# Mutations in a minibinder designed against a fungal 4'-phosphopantetheinyl transferase domain-containing protein

The target was a 4'-phosphopantetheinyl transferase domain-containing protein from Agaricomycetes, and the sequence used may represent a single domain of it. The binder was a 93-residue minibinder. All structures and binding outcomes described here were computed, and none was measured.

Target sequence: MGVLGIGIDLLHIPRFRAVLARRGPTKMVQRILTAKERDEYLTLREDAHRLRFLGVRWAVKEAAYKALYPSFRLTWKDLSFTREGASPKPILNLESPTPGNPHLKMHASVSHDGEYIIAQVLAEHLP

Starting binder sequence: QDVESLDRFERKEGHVFFFAFDRLLDALEALAADDDGDGDDDGDAAISIALRRYSKAEIVKIAIAALKAADKDGLLDDSEITGRAEWLVLQLQ

Predicted starting complex, target first:
């Protein structure tokens, strides 16, 4: 067992919004979010909540990339940051096995304040 | 006190990769648009066209250029840029 790495991503919401507005959020949503994440995204009614939801998933997946590089080749679709059961917070999960990762565990934490989202991911390889 | 100096430090934040991905998508759309005037220029369709017409090596070179343009402060070395470019292209598959 051991820590594979830790990753951090800091996202400035207005800059993220500007790219989404120029490109259109629908296609970015389709590229970044898994089906489960898109289902949750679509339940949100307010644009500000949708933007934060997408920004959080972007930041978590970037932090995961940084935590796992260069050991694993995971795509955005390999990762879901969703609530499980009655859990009060989302959990970062692998959507499907990738080669060499049956014991990969990831731990994510997210905070936001003002115009910033910060995400941290610790990746470990369990026995 | 120097507001411009503080703004430059903020530009070094981790948005380099989001901006690089945005630039990569722009470049692929442009390659698809150069093909003719009759095609569907929807962004997803254009990217699919570019990915089918150009080799992975060519697409990775475009991604490398996008990363270099987004990394204005030169924080990434060539090895990091290449690995990230390959990773970004993987996300399009």
């Amino acid at each position: 067992m051991g820590v594979l790495g830790i990753g951090i991503d800091l996202l400035h919401i207005p800059r993220f919004r500007a790219v989404l507005a120029r490109r259109g959020p629908t296609k970015m949503v389709q590229r970044i979010l898994t089906a489960k994440e898109r289902d949750e995204y679509l339940t949100l009614r307010e644009d500000a909540h949708r933007l934060r939801f997408l920004g959080v998933r972007w930041a978590v997946k970037e932090a995961a990339y940084k935590a796992l590089y260069p050991s694993f080749r995971l795509t955005w679709k390999d990762l879901s940051f969703t609530r499980e059961g009655a859990s009060p917070k989302p959990i970062l999960n692998l959507e499907s096995p990738t080669p060499g990762n049956p014991h990969l565990k990831m731990h994510a934490s997210v905070s936001h304040d003002g115009e910033y989202i910060i995400a941290q991911v610790l990746a470990e390889h369990l026995p | 006190q120097d507001v411009e100096s503080l703004d430059r430090f903020e530009r070094k934040e981790g948005h380099v990769f989001f901006f690089a991905f945005d630039r990569l998508l722009d470049a692929l759309e442009a390659l698809a648009a150069d093909d003719d005037g009759d095609g569907d220029d929807d962004g997803d369709a254009a990217i699919s066209i570019a990915l089918r017409r150009y080799s992975k090596a060519e697409i990775v070179k475009i991604a490398i250029a996008a990363l270099k343009a987004a990394d204005k402060d030169g924080l990434l070395d060539d090895s990091e840029i290449t690995g990230r470019a390959e990773w970004l292209v993987l996300q399009l598959q």

The site on the target was largely helical, with a short strand (D9 to H12) and loop residues (Y69, R73 to T75) also contributing. It combined hydrophobic side chains, including F16, V19, M28, W58, Y65 and W76, with basic ones such as R15, R22, R23, K27 and R31. The binder approached it mainly through helices 1 and 4.

Each mutant was built on, and compared with, the current lead, initially the starting design. Mutation names refer to binder positions.

## D42E

D42E left predicted affinity essentially unchanged, and the starting design remained the current lead. The binder's loop residue D42 had formed a salt bridge with target K27, whereas the longer glutamate made no persistent contact. Meanwhile, binder H15 took over from binder F19 in packing against target R15. The loop's salt bridge appeared dispensable.

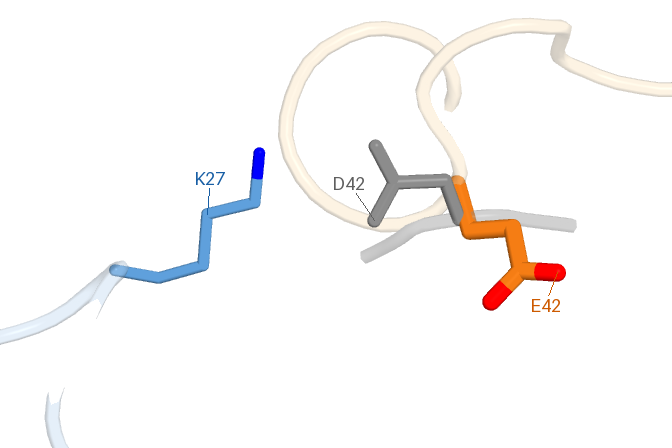
D42E near target K27, with the old side chain in gray, the new one in orange and target residues in blue. Dashes in these pictures mark polar contacts in a single prediction; the text goes by what most predictions agree on, which may be fewer bonds.

## F19A/Q91R

Predicted affinity decreased with F19A/Q91R, which was not kept. Binder F19, in helix 1, had lain against target R15 and V19. Binder Q91, in helix 4, had packed against target T75 and W76 and hydrogen-bonded to the W76 backbone. The mutant could not be placed reliably on the target. Lost hydrophobic surface or the longer, charged arginine could have been responsible.

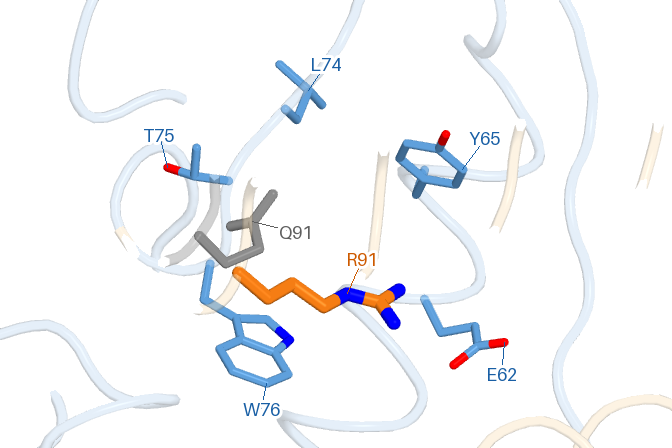
Q91R with target E62, Y65, L74, T75 and W76.

## D22N

D22N had no appreciable effect on predicted affinity and was set aside. In helix 1, the aspartate had formed salt bridges with target R22 and R23. Asparagine gave these up but still packed against target V19, and it both packed against and hydrogen-bonded to R23. Target K27 also switched partners, from binder D42 to E29. A neutral polar group seemed adequate here.

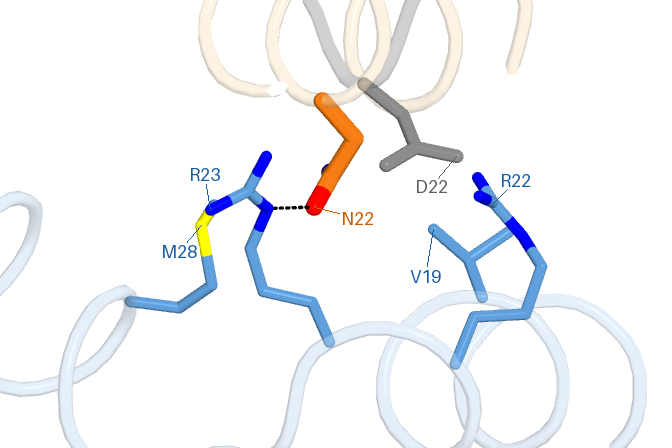
D22N with target V19, R22, R23 and M28.

## D7S/F18Y

With D7S/F18Y, predicted affinity stayed about the same, as did the current lead. Binder loop residue D7 had only grazed target R15, and serine found no regular partner. In helix 1, binder F18 had sat against target F16, V19, M28 and W58. Tyrosine lost M28 but reached target L11 and R15, suggesting that the hydroxyl was accommodated by a shift in packing.

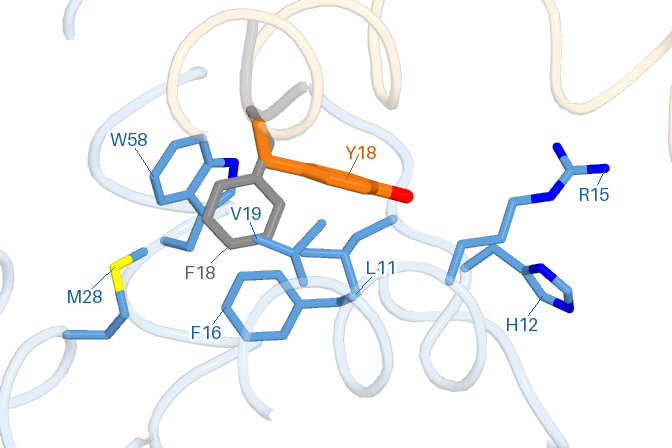
F18Y with target L11, R15, F16, V19, M28 and W58.

## E10Y/W87V

E10Y/W87V produced no clear change in predicted affinity and was not adopted. Tyrosine at binder loop position 10 packed against target L10, where glutamate had made no lasting contact. In helix 4, valine preserved the tryptophan's packing against target Y65 and added target R73. Further contacts appeared, including binder F17 with target K66, but they brought no net predicted gain.

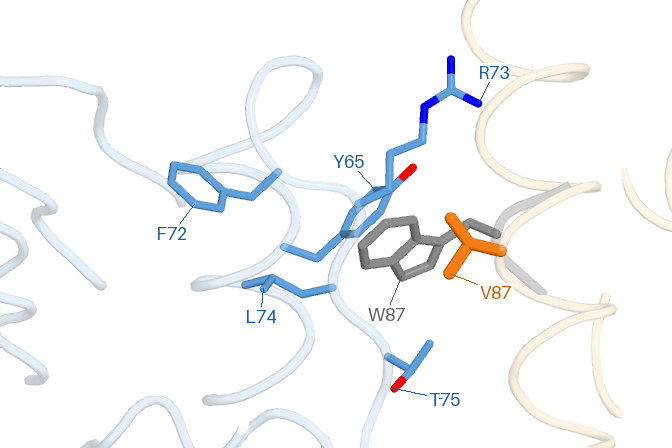
W87V with target Y65, F72, R73, L74 and T75.

## S79A/W87L

Predicted affinity held steady with S79A/W87L, so the current lead was retained. Serine and alanine at binder position 79, in helix 4, both merely brushed target Y69. Leucine at position 87 packed against target Y65 and R73, as valine had. Covering Y65 apparently did not require a large aromatic ring.

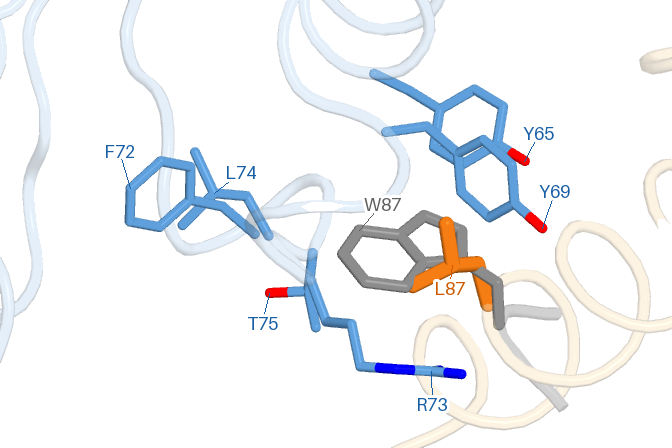
W87L with target Y65, Y69, R73, L74 and T75.

## E10D/F21R

E10D/F21R caused a large decrease in predicted affinity and was discarded. Binder E10 had lacked a regular partner, whereas binder F21, in helix 1, had packed against target M28, R31 and W76. No dependable binding mode emerged for the mutant. Putting a positive charge in a hydrophobic patch beside R31 was the likelier cause, although F21R was not tested alone.

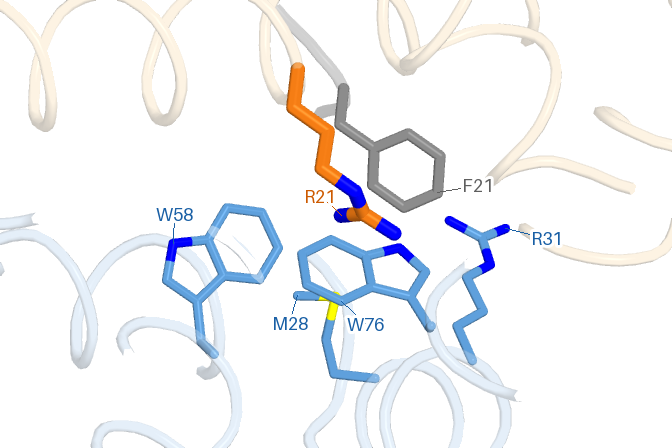
F21R with target M28, R31, W58 and W76.

## F18Q/F19V

F18Q/F19V made little difference to predicted affinity and was not carried forward. Glutamine at binder position 18 kept target F16 and W58 but lost V19 and M28. Valine at binder position 19 lost target V19 and scarcely reached R15, against which binder H15 now packed. The contacts did not readily explain why removing both rings cost so little.

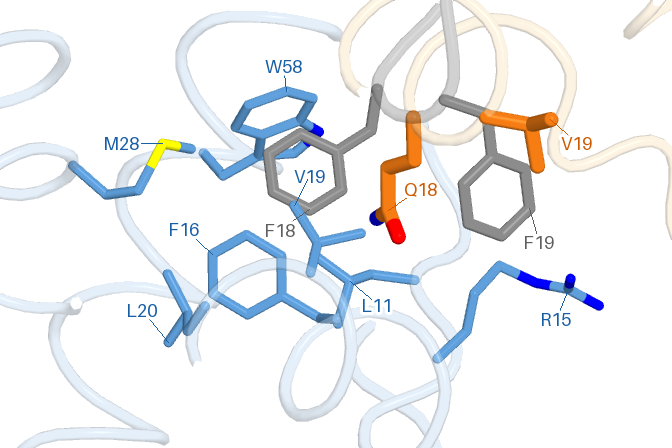
F18Q and F19V with target R15, F16, V19, M28 and W58.

## D22T/D42F

Predicted affinity was similar for D22T/D42F, and the current lead stood. Threonine at binder position 22 exchanged the aspartate's salt bridges for a hydrogen bond to target R22 and packing against V19, R23 and M28. Its hydroxyl and methyl groups plausibly suited this border between charged and hydrophobic surface. Phenylalanine at binder position 42 lost the link to target K27 and gained nothing stable.

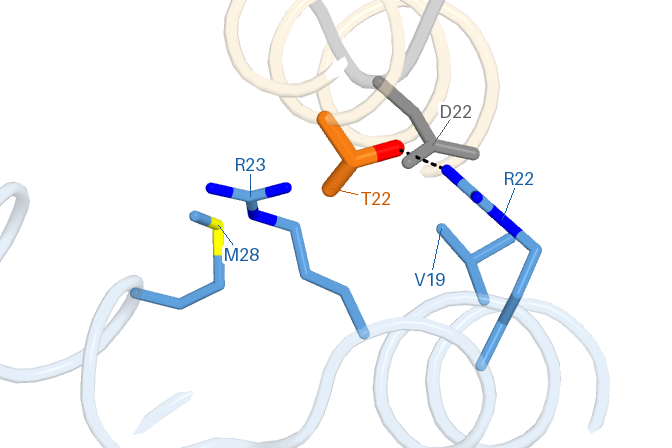
D22T with target V19, R22, R23 and M28.

## G83L/Q91Y

G83L/Q91Y decreased predicted affinity and was dropped. Binder G83, in helix 4, had been in marginal contact with target Y65, while binder Q91 had engaged target T75 and W76. The mutant's placement was too uncertain to assign new contacts. Both mutations added bulk, and tyrosine also removed the amide suited to bonding with the W76 backbone, so either could have disturbed the fit.

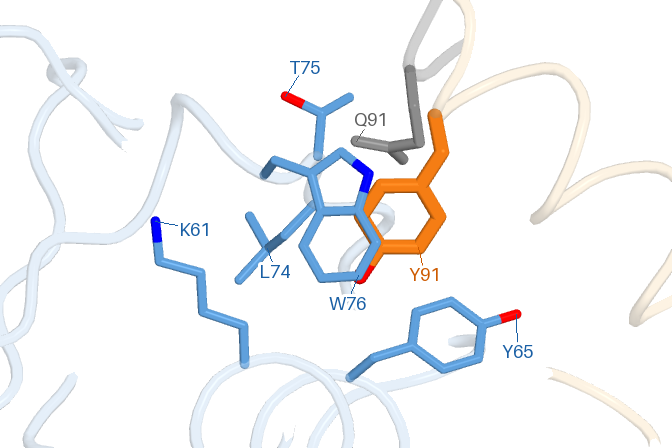
Q91Y with target K61, Y65, L74, T75 and W76.

## E29L/Q91E

A decrease in predicted affinity followed E29L/Q91E, which was not retained. Binder E29, in helix 1, had formed a salt bridge with target R23 that leucine could not make. Glutamate at binder position 91 matched glutamine in size but lacked its hydrogen-bond donor, a possible problem beside the target W76 backbone. With no reliable model of the complex, neither explanation could be confirmed.

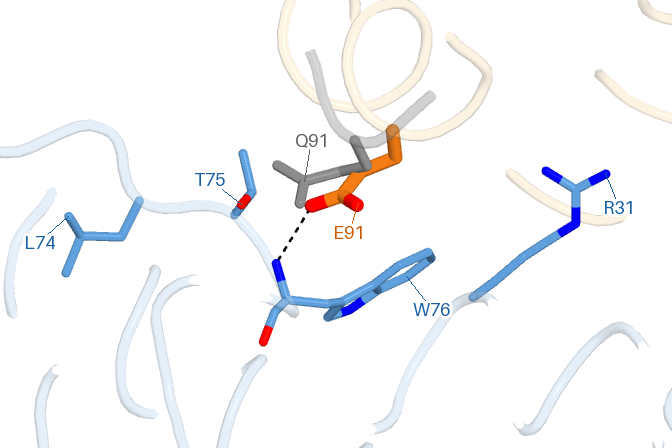
Q91E with target R31, L74, T75 and W76.

## H15E/W87H

Predicted affinity increased with H15E/W87H, which became the current lead. Binder H15, in helix 1, had only skimmed target L10, L11, H12 and R15. Glutamate packed against H12 and R15, hydrogen-bonding to the former and forming a salt bridge with the latter. Histidine at binder position 87 kept the packing against target Y65. Charge complementarity with R15 was a plausible contributor, but the mutations were not separated.

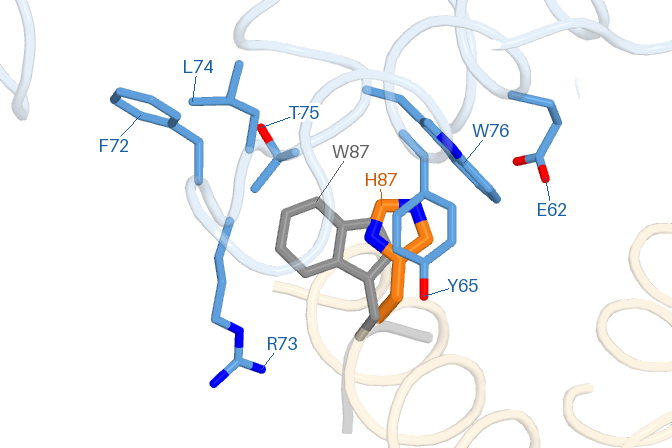
W87H with target E62, Y65, R73, L74, T75 and W76.

## L92K

L92K sharply decreased predicted affinity and was rejected. Binder L92, near the end of helix 4, had made only slight contact with target R31, and the mutant yielded no trustworthy complex. So slight a contact did not explain the size of the loss. Lysine may have been repelled by R31, or leucine may have supported the binder's own fold.

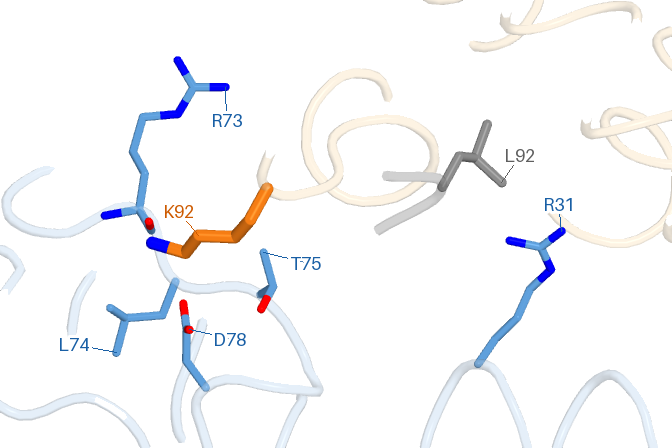
L92K, laid onto the earlier design's pose, with target R31, R73, L74, T75 and D78.

## Q91N

Q91N left predicted affinity about level and did not replace the current lead. Like glutamine, asparagine packed against target T75 and W76 and hydrogen-bonded to the W76 backbone. Nearby, binder H87 gained a hydrogen bond to the target L74 backbone, and the binder L92 backbone bonded to target R31. Alongside the paired mutants carrying arginine, tyrosine or glutamate, this suggested a preference for a neutral amide at position 91.

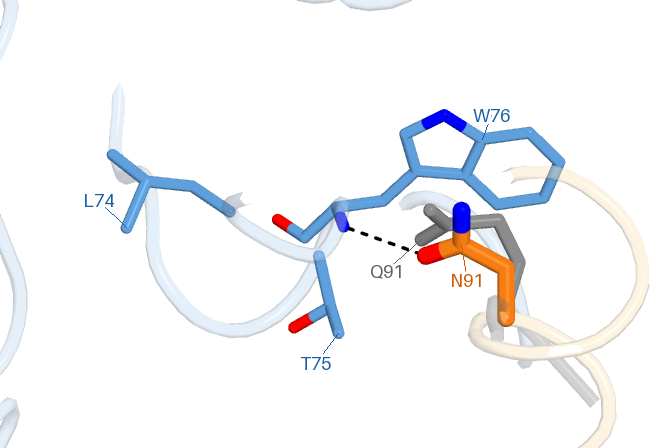
Q91N with target L74, T75 and W76.

## E86Q

No meaningful shift in predicted affinity accompanied E86Q, and it was not kept. The helix 4 glutamate had hardly reached target R73, whereas glutamine hydrogen-bonded to it. Elsewhere, binder L25 gained packing against target M28 and the binder L92 backbone bonded to target R31, while binder E15 lost its hydrogen bond to target H12. These changes may have offset one another.

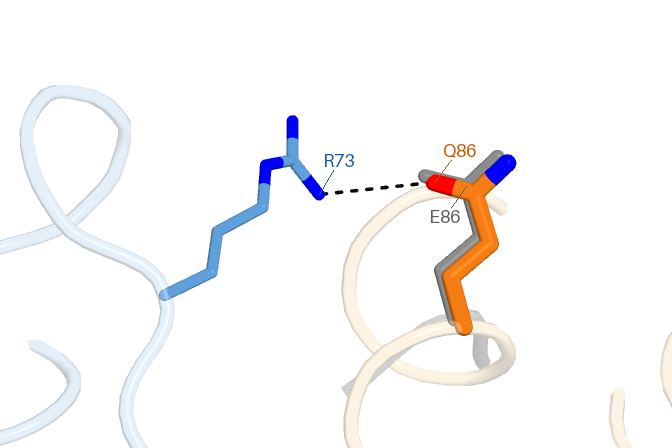
E86Q with target R73.

## E15Y/F19M

E15Y/F19M was on a par with the current lead in predicted affinity and was not adopted. Tyrosine at binder position 15 packed against target R15 but gave up the salt bridge and the contacts with target H12. Methionine at binder position 19 kept target V19 and lost R15. The salt bridge was therefore apparently not essential, perhaps because an aromatic ring can also sit favorably against arginine.

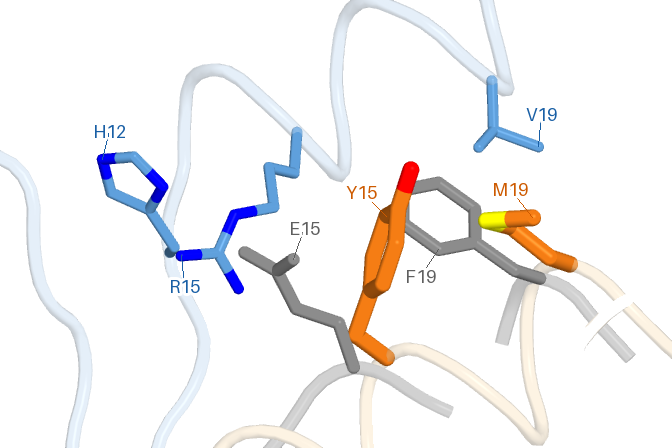
E15Y and F19M with target H12, R15 and V19.

## G14S/G83A

G14S/G83A increased predicted affinity and was taken forward as the current lead. Binder G14, in helix 1, had lain loosely against target D9 and L10, whereas serine hydrogen-bonded to target D9 and W58. In helix 4, alanine packed against target Y69, which glycine had only grazed. Small side chains may have filled gaps, and replacing glycine generally steadies a helix. Neither mutation could be credited individually.

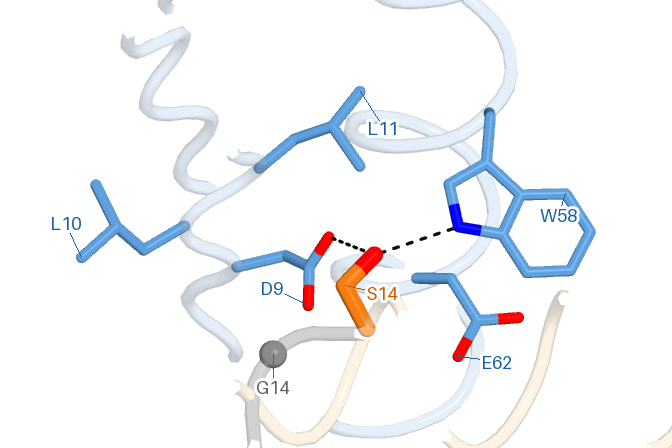
G14S, with the old binder laid onto the new pose, beside target D9, L10, L11, W58 and E62.

## S14T/F21N

Predicted affinity decreased steeply with S14T/F21N, which was discarded. The hydrogen bonds from binder S14 to target D9 and W58, and the packing of binder F21 against target M28, R31 and W76, could not be followed because the mutant had no well-defined placement. Threonine's extra methyl group may have caused crowding. The similar outcome of E10D/F21R, however, pointed toward loss of the phenylalanine.

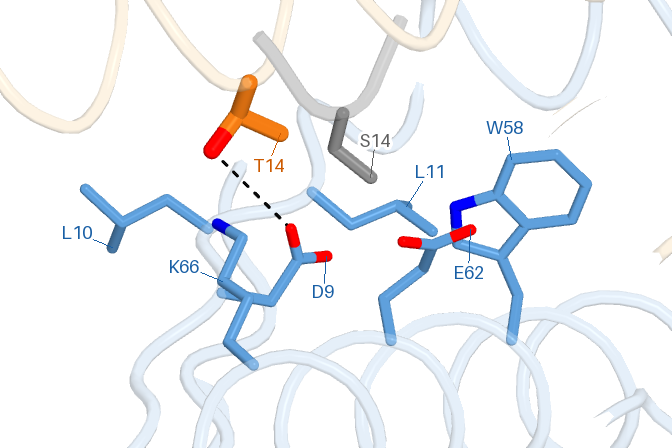
S14T with target D9, L10, L11, W58, E62 and K66.

## E80K

E80K increased predicted affinity and became the current lead. Neither glutamate nor lysine at this helix 4 position made sustained contact with the target. Elsewhere, binder F18 gained packing against target I32, while binder D22 lost a backbone hydrogen bond to target R23 and binder L25 lost target M28. These contacts did not clearly account for the gain, which may have been an indirect effect of charge within the acidic binder.

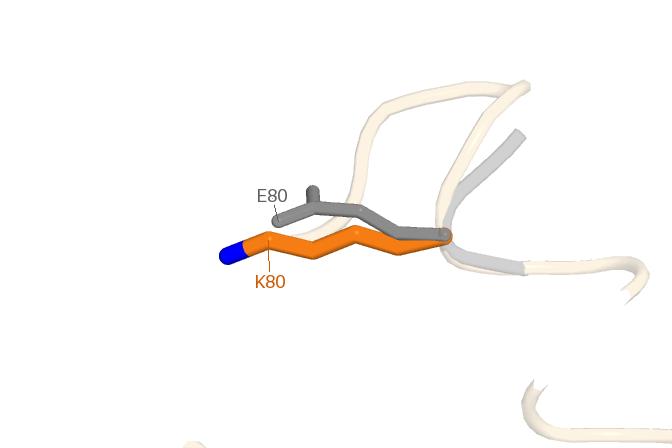
E80K, with no target residue close enough to be drawn.

## The final design

The best design overall carried G14S/H15E/E80K/G83A/W87H. It showed a large increase in predicted affinity over the starting design, and its interface was modelled with confidence.

Final binder sequence: QDVESLDRFERKESEVFFFAFDRLLDALEALAADDDGDGDDDGDAAISIALRRYSKAEIVKIAIAALKAADKDGLLDDSKITARAEHLVLQLQ

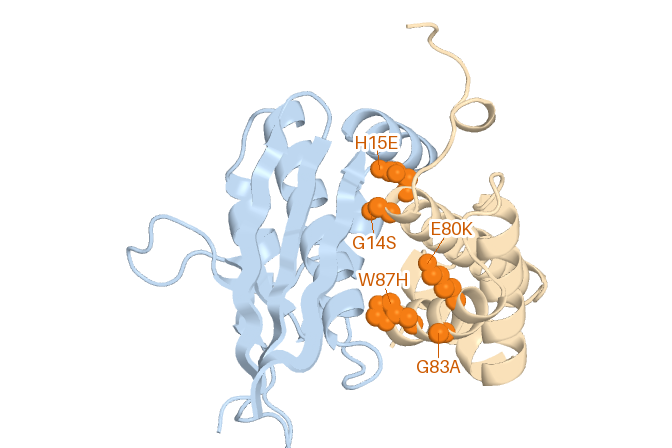
The final complex, with the target in pale blue, the binder in pale orange and side chains that differ from the start as orange spheres.

## What the predictions favored at this site

The predictions favored a helix 1 with hydrophobic side chains at its center and polar or acidic ones on either side. Binder F21, against target M28, R31 and W76, appeared the least replaceable, although it was only mutated in pairs. Binder F18 covered the patch around target F16 and W58, but it and binder F19 tolerated several substitutions.

A small hydroxyl at binder position 14 suited target D9 and W58, and glutamate or tyrosine at position 15 suited target R15. Binder D22, D26 and E29 complemented the target's R22/R23 patch, and binder D44 paired with target R31. Neutral polar residues also served at position 22, and the salt bridge from position 42 was expendable.

In helix 4, the predictions favored a neutral amide at position 91 for the target W76 backbone, and leucine over lysine at 92. Alanine at 83, against target Y69, and histidine at 87, against target Y65, each formed part of a favorable pair, with 87 accepting varied side chains. Binder R84 paired with target E62, and lysine was preferred to glutamate at 80 despite making no steady contact.

The changes to avoid were lysine at 92 and, on the evidence of paired mutations, polar or charged residues at 21 and charged or bulky ones at 91. Additional contacts alone were no assurance of higher predicted affinity.